# Reading a Nanobody Interface, One Mutation at a Time

The target is the IIA subunit of a mannose/fructose/sorbose-family PTS system from Bacillaceae, part of the machinery bacteria use to import and phosphorylate sugars. Its sequence, possibly a single domain, is MLEFKNLKGVGIEMKAIVVTTHGTLCKGLLETAEMMVGHLENTFSLSLDGEGITKFSESMDKLITDLKNNYDEILILCDLKGGSPYNESMKHFLLNQDVVKVVAGVNLPMFVEVYIQLQSVSLDELHKLAIETGQQSISN

The site combines helix faces, around Met36, Pro109 to Gln117 and Leu129 to Ser137, with loops at residues 1 to 8, 39 to 41 and 119 to 121. Oily side chains sit beside acidic ones such as Glu113 and Glu132. The binder is a nanobody, whose three CDR loops do most of the touching: QVQLVESGGALVQPGGSLRLSCAASGFTSNFFGMRWYRQAPGKEREWVAGMGAIVGITSYEDSVKGRFTISRDDARNTVYLQMNSLKPEDTAVYYCNVFFKRDYWGQGTQVTVSS

Folding the sequences together gives this model.
């Protein structure tokens, strides 16, 4: 459901997007999105690499903590449900359910739609929009 | 320079139909969502319908579901609101809105449903 209720400042919180994935998938998605919509604002990525899950967890904690200083809400888009990027993101969701939302199965249309609507809808609506867009963009 | 120009507002009898248009120009990208809002006299502006930027997912306020249809013509960069089975409570100034990094608004078009 796309409910476009208000302009920024009335019922709409300042939001950030985090794209977090195994390897560099997140970086490829953001590079491709820049080709479509230009320089990306309010968007961050975190890659799980060979330095291991402990380092990744610490990086995620720092990223989310830093983002809470500048943003009211965070939408996290992950590659794989049940993977470490998803599981670490879900820890932050469970601690702050009205501040953080998580979606798994990110694809390029999902990211771009979320980016375009980022500050124009509520976090709950953005979360639903991400899932609907990602699913409906898959076709023959 | 971004511009949104609504047209198509008119006086129409209850049960009638009307199609509103919103022509968008000046955007540097084809990827923008479009929405319709309306404002009746003495009321706050309320959301009516929306269309997503990428796959065109549509949504509607409950009171217009099944009667109003939002659509777009990418070649003309124009969004439409087809309004069927119009009721007196649909009387309002209808506004086109685009969000692309910030909100852009048209000046509105008056729809009056009256016998």
């Amino acid at each position: 459901m796309l409910e476009f209720k208000n302009l920024k400042g009335v019922g709409i919180e300042m939001k950030a997007i985090v794209v977090t994935t195994h390897g560099t998938l997140c970086k490829g998605l953001l590079e491709t999105a820049e080709m479509m919509v230009g320089h990306l604002e309010n968007t961050f990525s975190l890659s799980l690499d060979g330095e291991g899950i402990t380092k990744f967890s610490e990086s995620m904690d720092k990223l989310i903590t830093d983002l809470k200083n500048n943003y009211d809400e965070i939408l996290i888009l992950c590659d794989l449900k049940g993977g470490s990027p998803y599981n670490e993101s879900m820890k932050h969701f469970l601690l702050n359910q009205d501040v953080v939302k998580v979606v798994a199965g990110v694809n390029l249309p999902m990211f771009v739609e979320v980016y375009i609507q980022l500050q124009s809808v509520s976090l709950d609506e953005l979360h639903k929009l991400a899932i609907e867009t990602g699913q409906q963009s898959i076709s023959n | 320079q971004v511009q949104l120009v609504e047209s198509g507002g008119a006086l129409v009898q209850p049960g009638g139909s009307l199609r509103l248009s919103c022509a968008a120009s000046g955007f540097t990208s084809n990827f923008f969502g479009m929405r319709w809002y309306r404002q009746a006299p003495g009321k706050e502006r309320e959301w009516v319908a929306g269309m997503g930027a990428i796959v065109g997912i549509t949504s509607y306020e409950d009171s217009v579901k099944g009667r109003f249809t939002i659509s777009r013509d990418d070649a003309r960069n124009t969004v439409y609101l087809q309004m069927n089975s119009l009721k007196p409570e649909d009387t309002a100034v209808y506004y086109c809105n685009v969000f692309f990094k910030r909100d852009y608004w048209g000046q509105g078009t008056q729809v009056t449903v009256s016998s």

Residues are numbered sequentially along each chain. All structures and outcomes here are computed by a prediction model; no experiment has checked them. Each round mutates the working design, which is replaced only when a variant is predicted to be better.

## Round 1: Phe31 to Tyr

Problem: Binder Phe31, in CDR1, packs against target Met36 and Val37. Evaluate how Phe31 to Tyr affects predicted binding relative to the working design.

Solution: It probably matches it, so the working design stays. Tyr31 keeps both contacts, likely because it is still an aromatic ring; the added hydroxyl finds no new partner.

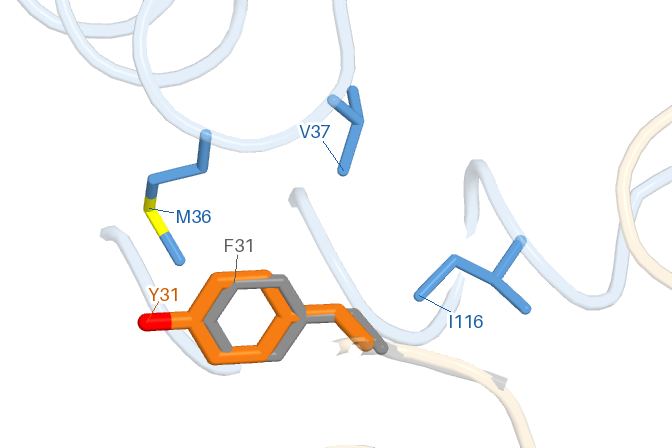
Phe31 to Tyr, old side chain gray and new one orange, near target Met36, Val37 and Ile116 in blue. The close-ups each come from a single predicted structure, whose polar contacts are dashed; the discussion ignores those that don't recur across predictions.

## Round 2: Arg35 to Ile, Ala53 to Tyr, Phe99 to Leu

Problem: Arg35 (CDR1) packs on target Phe4 and hydrogen-bonds to Ser120. Ala53 (CDR2) packs on Ile116, and its backbone hydrogen-bonds to Glu113. Phe99 (CDR3) packs on Gln119 and Ser120. Do these three mutations leave the predicted affinity intact?

Solution: No, it is expected to drop sharply, and the working design stays. The model finds no reliable placement for the variant, so there are no new contacts to read. Ile35 cannot hydrogen-bond through its side chain, which may contribute, but the three effects can't be separated.

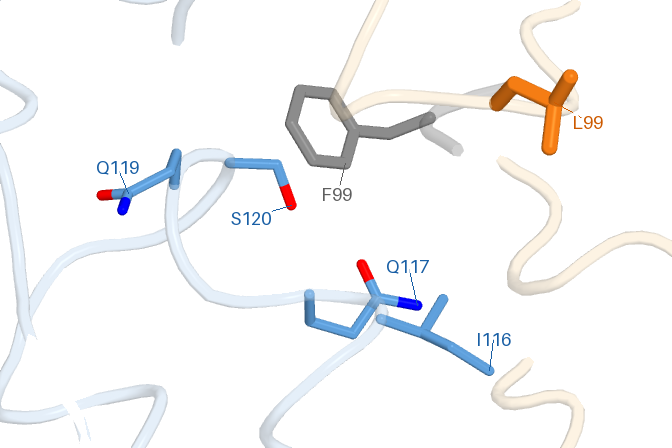
Phe99 to Leu, laid onto the earlier design's pose, near target Ile116, Gln117, Gln119 and Ser120.

## Round 3: Gly33 to Arg, Ser59 to Tyr

Problem: Gly33 (CDR1) only grazes target Ile116 and Gln117. Ser59 (CDR2) packs on Met1 and Leu2, and its side chain hydrogen-bonds to the backbone of Leu2. Is the double mutant a predicted improvement or a regression?

Solution: Neither; it is modelled as on par, and the working design stays. Arg33 packs on Gln117 and Tyr59 on Met1, Leu2 and Phe4, but Arg35 loses its bond to Ser120 and Trp47 its contact with Glu3. Gains and losses may offset each other.

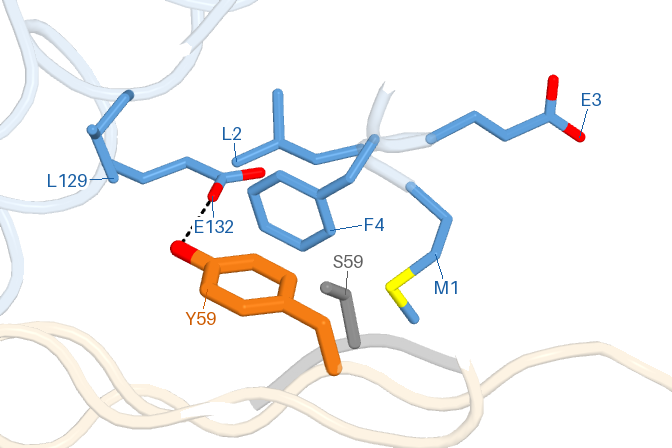
Ser59 to Tyr, near target Met1, Leu2, Glu3, Phe4, Leu129 and Glu132.

## Round 4: Ser59 to Tyr

Problem: Now Ser59 mutates alone, from the same working design and the same contacts with Met1 and Leu2. Could Tyr here strengthen predicted binding?

Solution: Yes, it likely does, and this variant becomes the working design. Tyr59 packs on Leu2 and Leu129 and hydrogen-bonds to Glu132. A large ring with a hydroxyl probably suits this mixed oily and acidic patch better than a small serine. Compared with round 3, Arg33 appears to cancel the benefit.

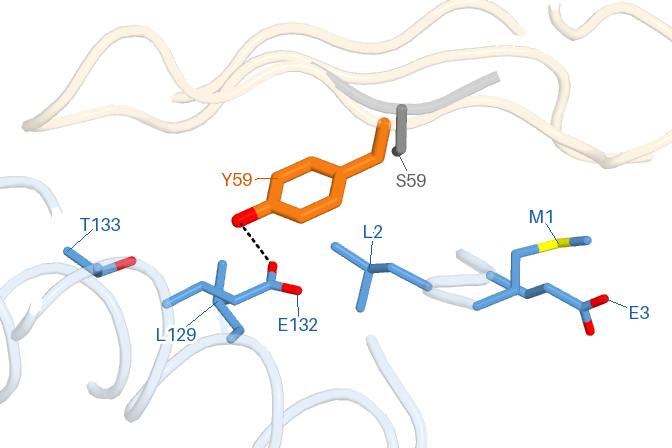
Ser59 to Tyr, near target Met1, Leu2, Glu3, Leu129, Glu132 and Thr133.

## Round 5: Val55 to Thr, Phe99 to Leu

Problem: Val55 (CDR2) packs on target Gln136 and Ser137, while Phe99 now packs on Ile116 and Gln117. Is predicted binding better after both mutations, or not?

Solution: Not; it is predicted to be far worse, and the working design stays. The binder has no dependable placement. Leu99 gives up an aromatic ring and Thr55 is more polar than valine, but the pair doesn't show which matters.

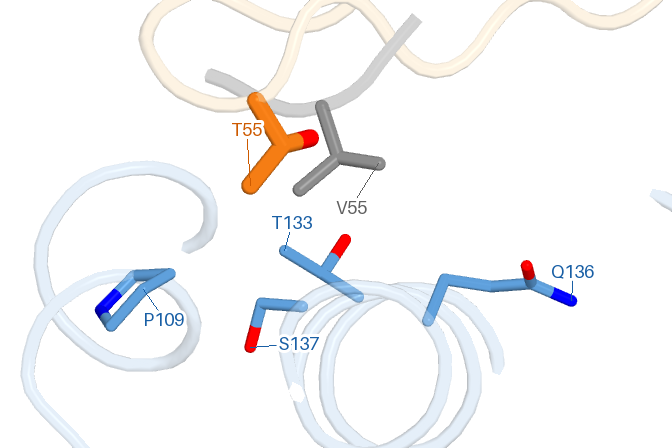
Val55 to Thr, near target Pro109, Thr133, Gln136 and Ser137.

## Round 6: Phe31 to Leu, Ile54 to Ala, Ile57 to Leu

Problem: Phe31 packs on target Met36. In CDR2, Ile54 packs on Pro109, Val112 and Glu113, with a backbone hydrogen bond to Glu113, and Ile57 packs on Glu132, Thr133 and Gln136. After these mutations, does the binder hold the target more or less avidly in the model?

Solution: Much less avidly, it seems, and the working design stays. No trustworthy pose emerges. Ala54 has far less surface to bury than isoleucine, a plausible part of the loss, though the blame is shared among three changes.

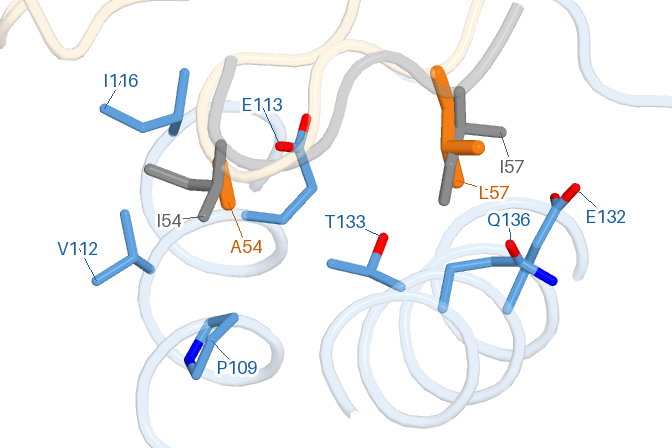
Ile54 to Ala and Ile57 to Leu, near target Pro109, Val112, Glu113, Ile116, Glu132, Thr133 and Gln136.

## Round 7: Phe99 to Arg

Problem: Phe99 packs on target Ile116 and Gln117. Evaluate how a lone Phe99 to Arg compares with the working design.

Solution: It probably falls far short, and the working design stays. The predicted complex loses its defined arrangement. With nothing else changed, position 99 is responsible: a charged side chain is likely a poor replacement for an oily one beside Ile116.

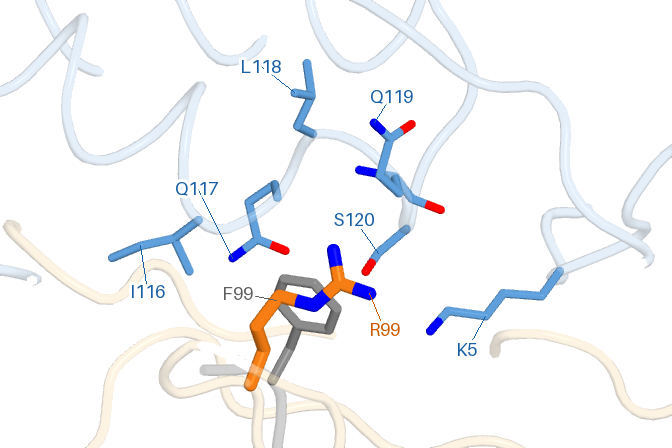
Phe99 to Arg, near target Lys5, Ile116, Gln117, Leu118, Gln119 and Ser120.

## Round 8: Ile54 to Leu, Val55 to Pro, Ile57 to Tyr

Problem: Three CDR2 residues change. Ile54 packs on target Pro109, Val112 and Glu113, with its backbone bonded to Glu113; Val55 packs on Gln136 and Ser137; Ile57 packs on Glu132, Thr133 and Gln136. Does predicted affinity survive?

Solution: No, it drops heavily in the model, and the working design stays. The variant's position is too uncertain to list contacts. Proline restricts the backbone and may disturb the loop, but no single mutation can be blamed.

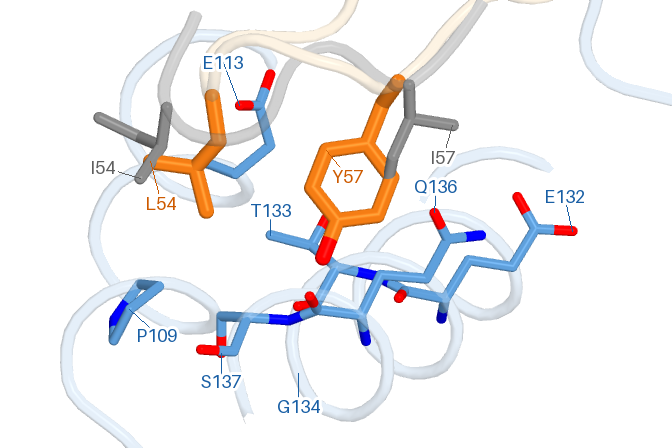
Ile57 to Tyr and Ile54 to Leu, laid onto the earlier design's pose, near target Pro109, Glu113, Glu132, Thr133, Gly134, Gln136 and Ser137.

## Round 9: Phe31 to Thr, Asp103 to Met

Problem: Phe31 packs on target Met36; Asp103 (CDR3) only skims Leu7 and Ser120. Is this pair a predicted improvement or a regression?

Solution: A large regression, by prediction, so the working design stays. The model can't settle the binder on the site. Thr31 lacks the ring that covers Met36, which may hurt, but Met103 changes too.

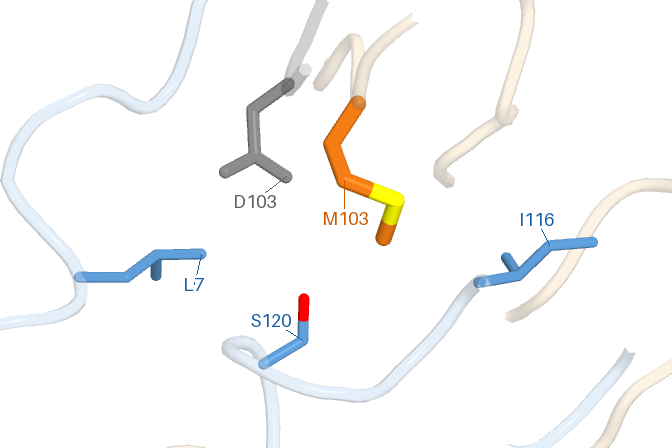
Asp103 to Met, near target Leu7, Ile116 and Ser120.

## Round 10: Phe99 to Ile, Asp103 to Pro

Problem: Phe99 packs on target Ile116 and Gln117, and Asp103 lies near Leu7 and Ser120 with little real contact. Could this pair strengthen predicted binding?

Solution: Yes, it likely does, and the variant becomes the working design. Ile99 keeps both contacts and adds Ser120, while Trp105 gains Leu7. Some CDR2 contacts thin out. A compact oily side chain may fit position 99 well, though Pro103 could share the credit.

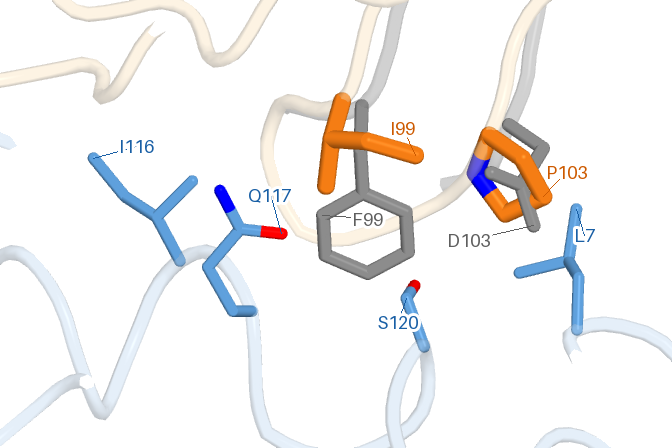
Phe99 to Ile and Asp103 to Pro, near target Leu7, Ile116, Gln117 and Ser120.

## Round 11: Ile54 to Gln, Ile99 to Gln, Lys101 to Leu

Problem: Ile54 packs on target Pro109, Val112 and Glu113, with its backbone bond to Glu113. Ile99 packs on Ile116, Gln117 and Ser120. Lys101 (CDR3) packs on Tyr115, its side chain hydrogen-bonds to the backbone of Val37, and its backbone pairs with that of Ile116. Is predicted binding better with all three changed, or not?

Solution: Not; it looks far worse, and the working design stays. No firm pose survives. The mutations put polar groups at two oily positions and an oily one where a charge was, a likely mismatch whose parts can't be weighed separately.

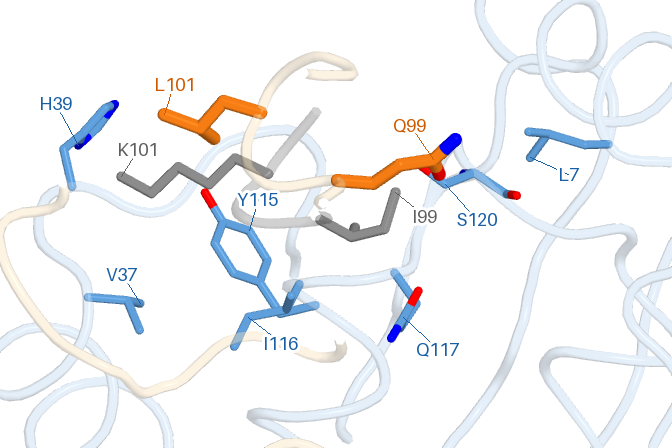
Lys101 to Leu and Ile99 to Gln, laid onto the earlier design's pose, near target Leu7, Val37, His39, Tyr115, Ile116, Gln117 and Ser120.

## Round 12: Phe31 to Tyr, Ile99 to Val, Pro103 to Asp

Problem: Phe31 packs on target Met36, Ile99 on Ile116, Gln117 and Ser120, and Pro103 just reaches Ser120. After these mutations, is the predicted grip more or less avid?

Solution: More avid, it seems, and this becomes the working design. Tyr31 packs on Met36 and Val37, Val99 keeps all three of its contacts, and Asp103 hydrogen-bonds to Ser120. That new polar contact may help, but the gain belongs to the trio.

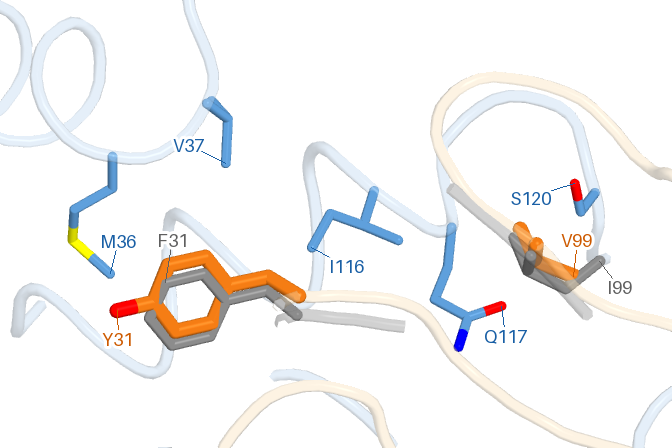
Ile99 to Val and Phe31 to Tyr, near target Met36, Val37, Ile116, Gln117 and Ser120.

## Round 13: Ser29 to Met, Arg35 to Tyr

Problem: In CDR1, Ser29 lies close to target Met36 with little contact, while Arg35 packs on Phe4 and hydrogen-bonds to Gln117. Evaluate the pair against the working design.

Solution: It probably underperforms, and the working design stays. Tyr35 hydrogen-bonds to Glu113 and packs on Ile116 and Gln117, Met29 touches nothing steadily, and the whole pose shifts. Trp47 loses Glu3 and Phe4, which may outweigh the new contacts.

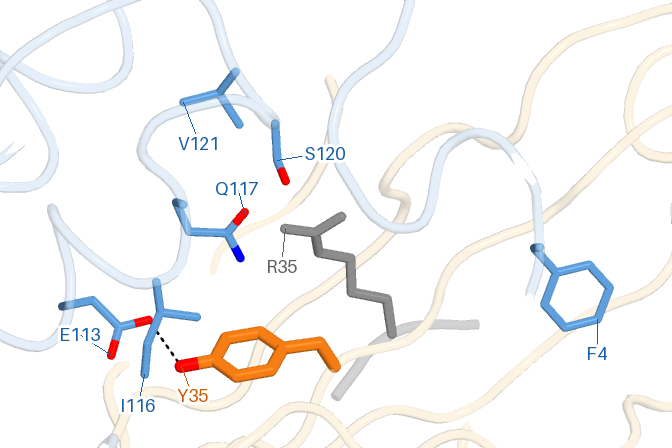
Arg35 to Tyr, near target Phe4, Glu113, Ile116, Gln117, Ser120 and Val121.

## Round 14: Gly33 to Ala, Lys101 to Arg

Problem: Gly33 grazes target Ile116 and Gln117. Lys101 packs on Tyr115, bonds through its side chain to the backbone of Val37, and pairs backbone to backbone with Ile116. Does this double mutation leave predicted affinity intact?

Solution: No, affinity is predicted to increase, and the variant becomes the working design. Ala33 packs on Gln117. Arg101 forms a salt bridge with Glu41 and hydrogen bonds to Tyr115 and the backbone of His39, keeping its Tyr115 packing and Ile116 pairing. Opposite charges attract, a plausible help, but Ala33 may contribute too.

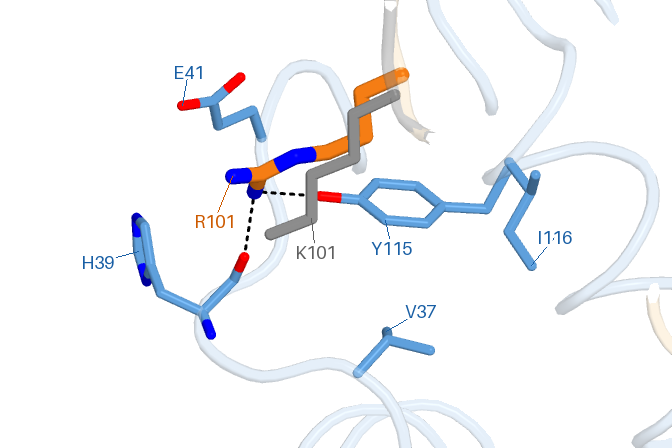
Lys101 to Arg, near target Val37, His39, Glu41, Tyr115 and Ile116.

## Round 15: Ser29 to Arg, Ile54 to Phe, Asp103 to Gly

Problem: Ser29 sits near target Met36 and Val37, Ile54 packs on Pro109, Val112 and Glu113 with its backbone bond to Glu113, and Asp103 hydrogen-bonds to Ser120. Improvement or regression, by prediction?

Solution: A large regression, and the working design stays. Arg29 gains contacts with Val37, and Phe54 packs on Met36, Pro109 and Val112 while keeping the backbone bond. Gly103 has no side chain to replace the lost Ser120 bond, but the contacts don't fully explain so large a drop.

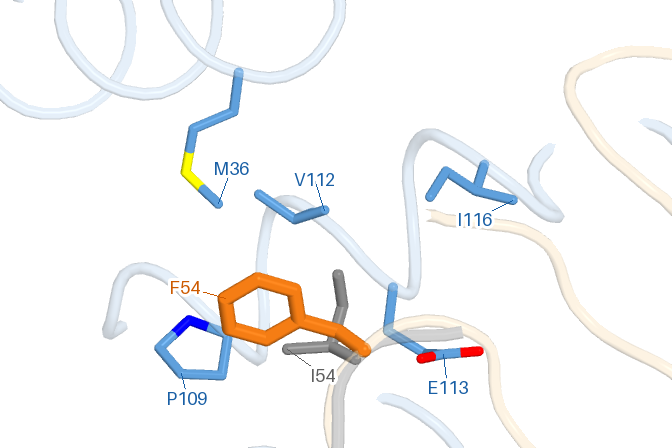
Ile54 to Phe, near target Met36, Pro109, Val112, Glu113 and Ile116.

## Round 16: Ala53 to Ser, Arg101 to Gly

Problem: Ala53 packs on target Ile116, with a backbone bond to Glu113. Arg101 holds Glu41, Tyr115 and the backbones of His39 and Ile116. Could this pair strengthen predicted binding?

Solution: No, it likely stays level, and the working design stays. Ser53 adds a side-chain hydrogen bond to Glu113, while Gly101 keeps only the backbone pairing with Ile116. The new bond may offset the loss, or Arg101's contacts may matter less than they appear to.

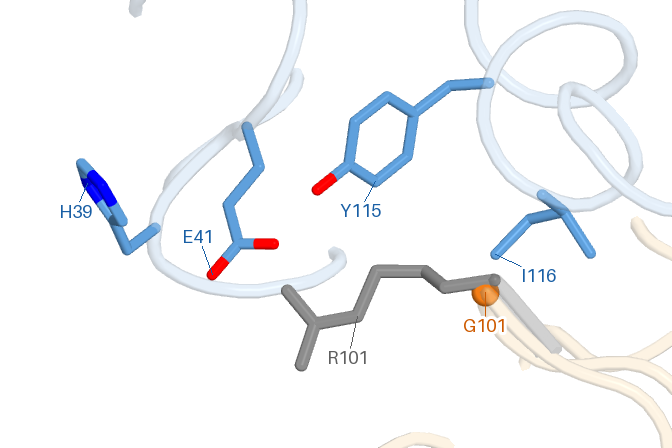
Arg101 to Gly, near target His39, Glu41, Tyr115 and Ile116.

## Round 17: Ala53 to Ile, Tyr59 to Leu, Val99 to Leu

Problem: Ala53 packs on target Ile116, with its backbone bond to Glu113. Tyr59 packs on Leu2, Phe4 and Glu132 and hydrogen-bonds to Glu132. Val99 packs on Gln117 and Ser120. Is predicted binding better after these mutations, or not?

Solution: Not; it is predicted to be much worse, and the working design stays. The modelled complex has no clear geometry. Leu59 cannot hydrogen-bond to Glu132 through its side chain, a likely cost, though the other two changes may matter as much.

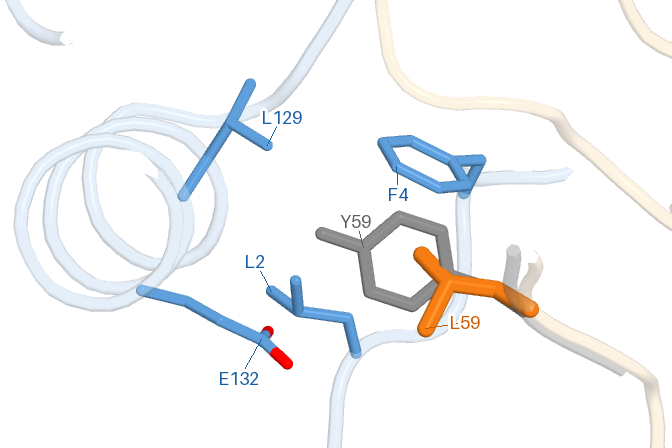
Tyr59 to Leu, laid onto the earlier design's pose, near target Leu2, Phe4, Leu129 and Glu132.

## Round 18: Arg35 to Val, Arg101 to Asn, Asp103 to Tyr

Problem: Arg35 packs on target Phe4 and hydrogen-bonds to Gln117, Arg101 holds Glu41, Tyr115 and the backbones of His39 and Ile116, and Asp103 hydrogen-bonds to Ser120. Does the triple mutant bind more or less avidly in the model?

Solution: Far less avidly, it seems, and the working design stays. Val35 makes only slight contact, Asn101 keeps just Tyr115, and Tyr103 spreads over Phe4, Leu7, Gln119 and Ser120 as the pose shifts. Bulky Tyr103 may force that shift. Losing Arg101's contacts alone seems an unlikely cause, given round 16.

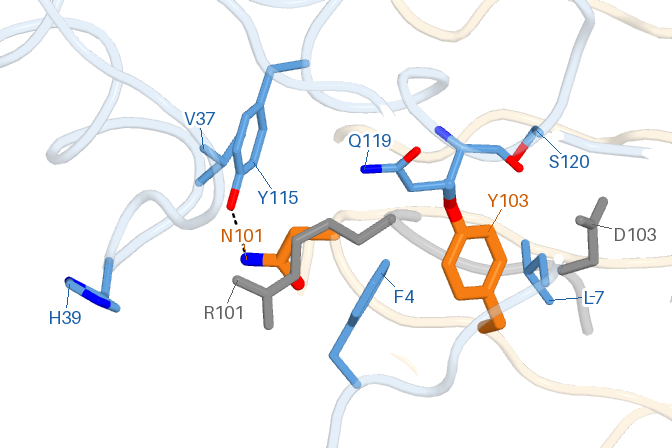
Arg101 to Asn and Asp103 to Tyr, near target Phe4, Leu7, Val37, His39, Tyr115, Gln119 and Ser120.

## What this target wants from a binder

The best design is the one from round 14, predicted to be far better than the start. It carries Tyr31, Ala33, Tyr59, Val99 and Arg101: QVQLVESGGALVQPGGSLRLSCAASGFTSNYFAMRWYRQAPGKEREWVAGMGAIVGITYYEDSVKGRFTISRDDARNTVYLQMNSLKPEDTAVYYCNVVFRRDYWGQGTQVTVSS

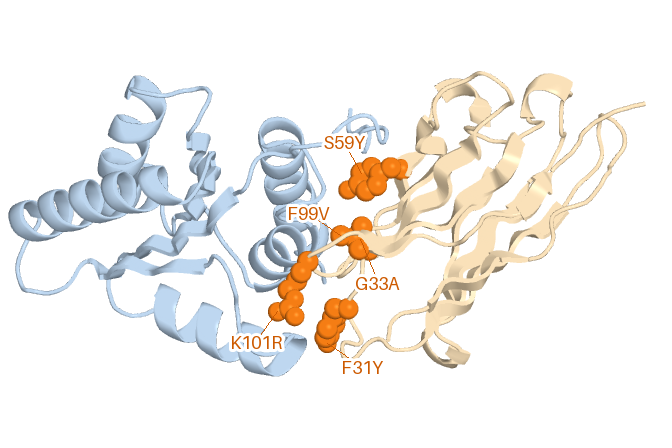
The whole final complex, target pale blue and binder pale orange, with side chains that differ from the start as orange spheres.

The clearest lessons come from single mutations. At position 59, the predictions favor tyrosine over serine, with its ring on the target's N-terminal loop and its hydroxyl near Glu132. Position 99 rejects arginine beside Ile116. Isoleucine and valine there appear in improved variants, whereas leucine and glutamine appear only in failing groups. At position 31, either aromatic residue is acceptable for covering Met36; leucine and threonine occur only in losing company.

Other lessons are more tentative. Ile54, Val55 and Ile57 form an oily CDR2 surface against Pro109, Val112 and the 132 to 137 helix, and every group that alters them fares far worse. Arg35, which reaches Phe4 and Gln117, is likewise best kept. Position 33 seems to prefer something small, since arginine appears to cancel Tyr59's benefit. Position 53 tolerates alanine or serine near Glu113, while tyrosine and isoleucine appear only in failures.

At position 101, a positive charge can reach Glu41, but glycine's level result suggests that this contact is not essential. Aspartate at 103 can bond to Ser120; proline is tolerated in one improved pair, while methionine, glycine and tyrosine appear only in failures.

Overall, the predictions favor compact oily side chains against the helices, aromatic rings at 31 and 59, and polar groups where they have a partner. They advise against charge at position 99 and against altering several central contacts at once.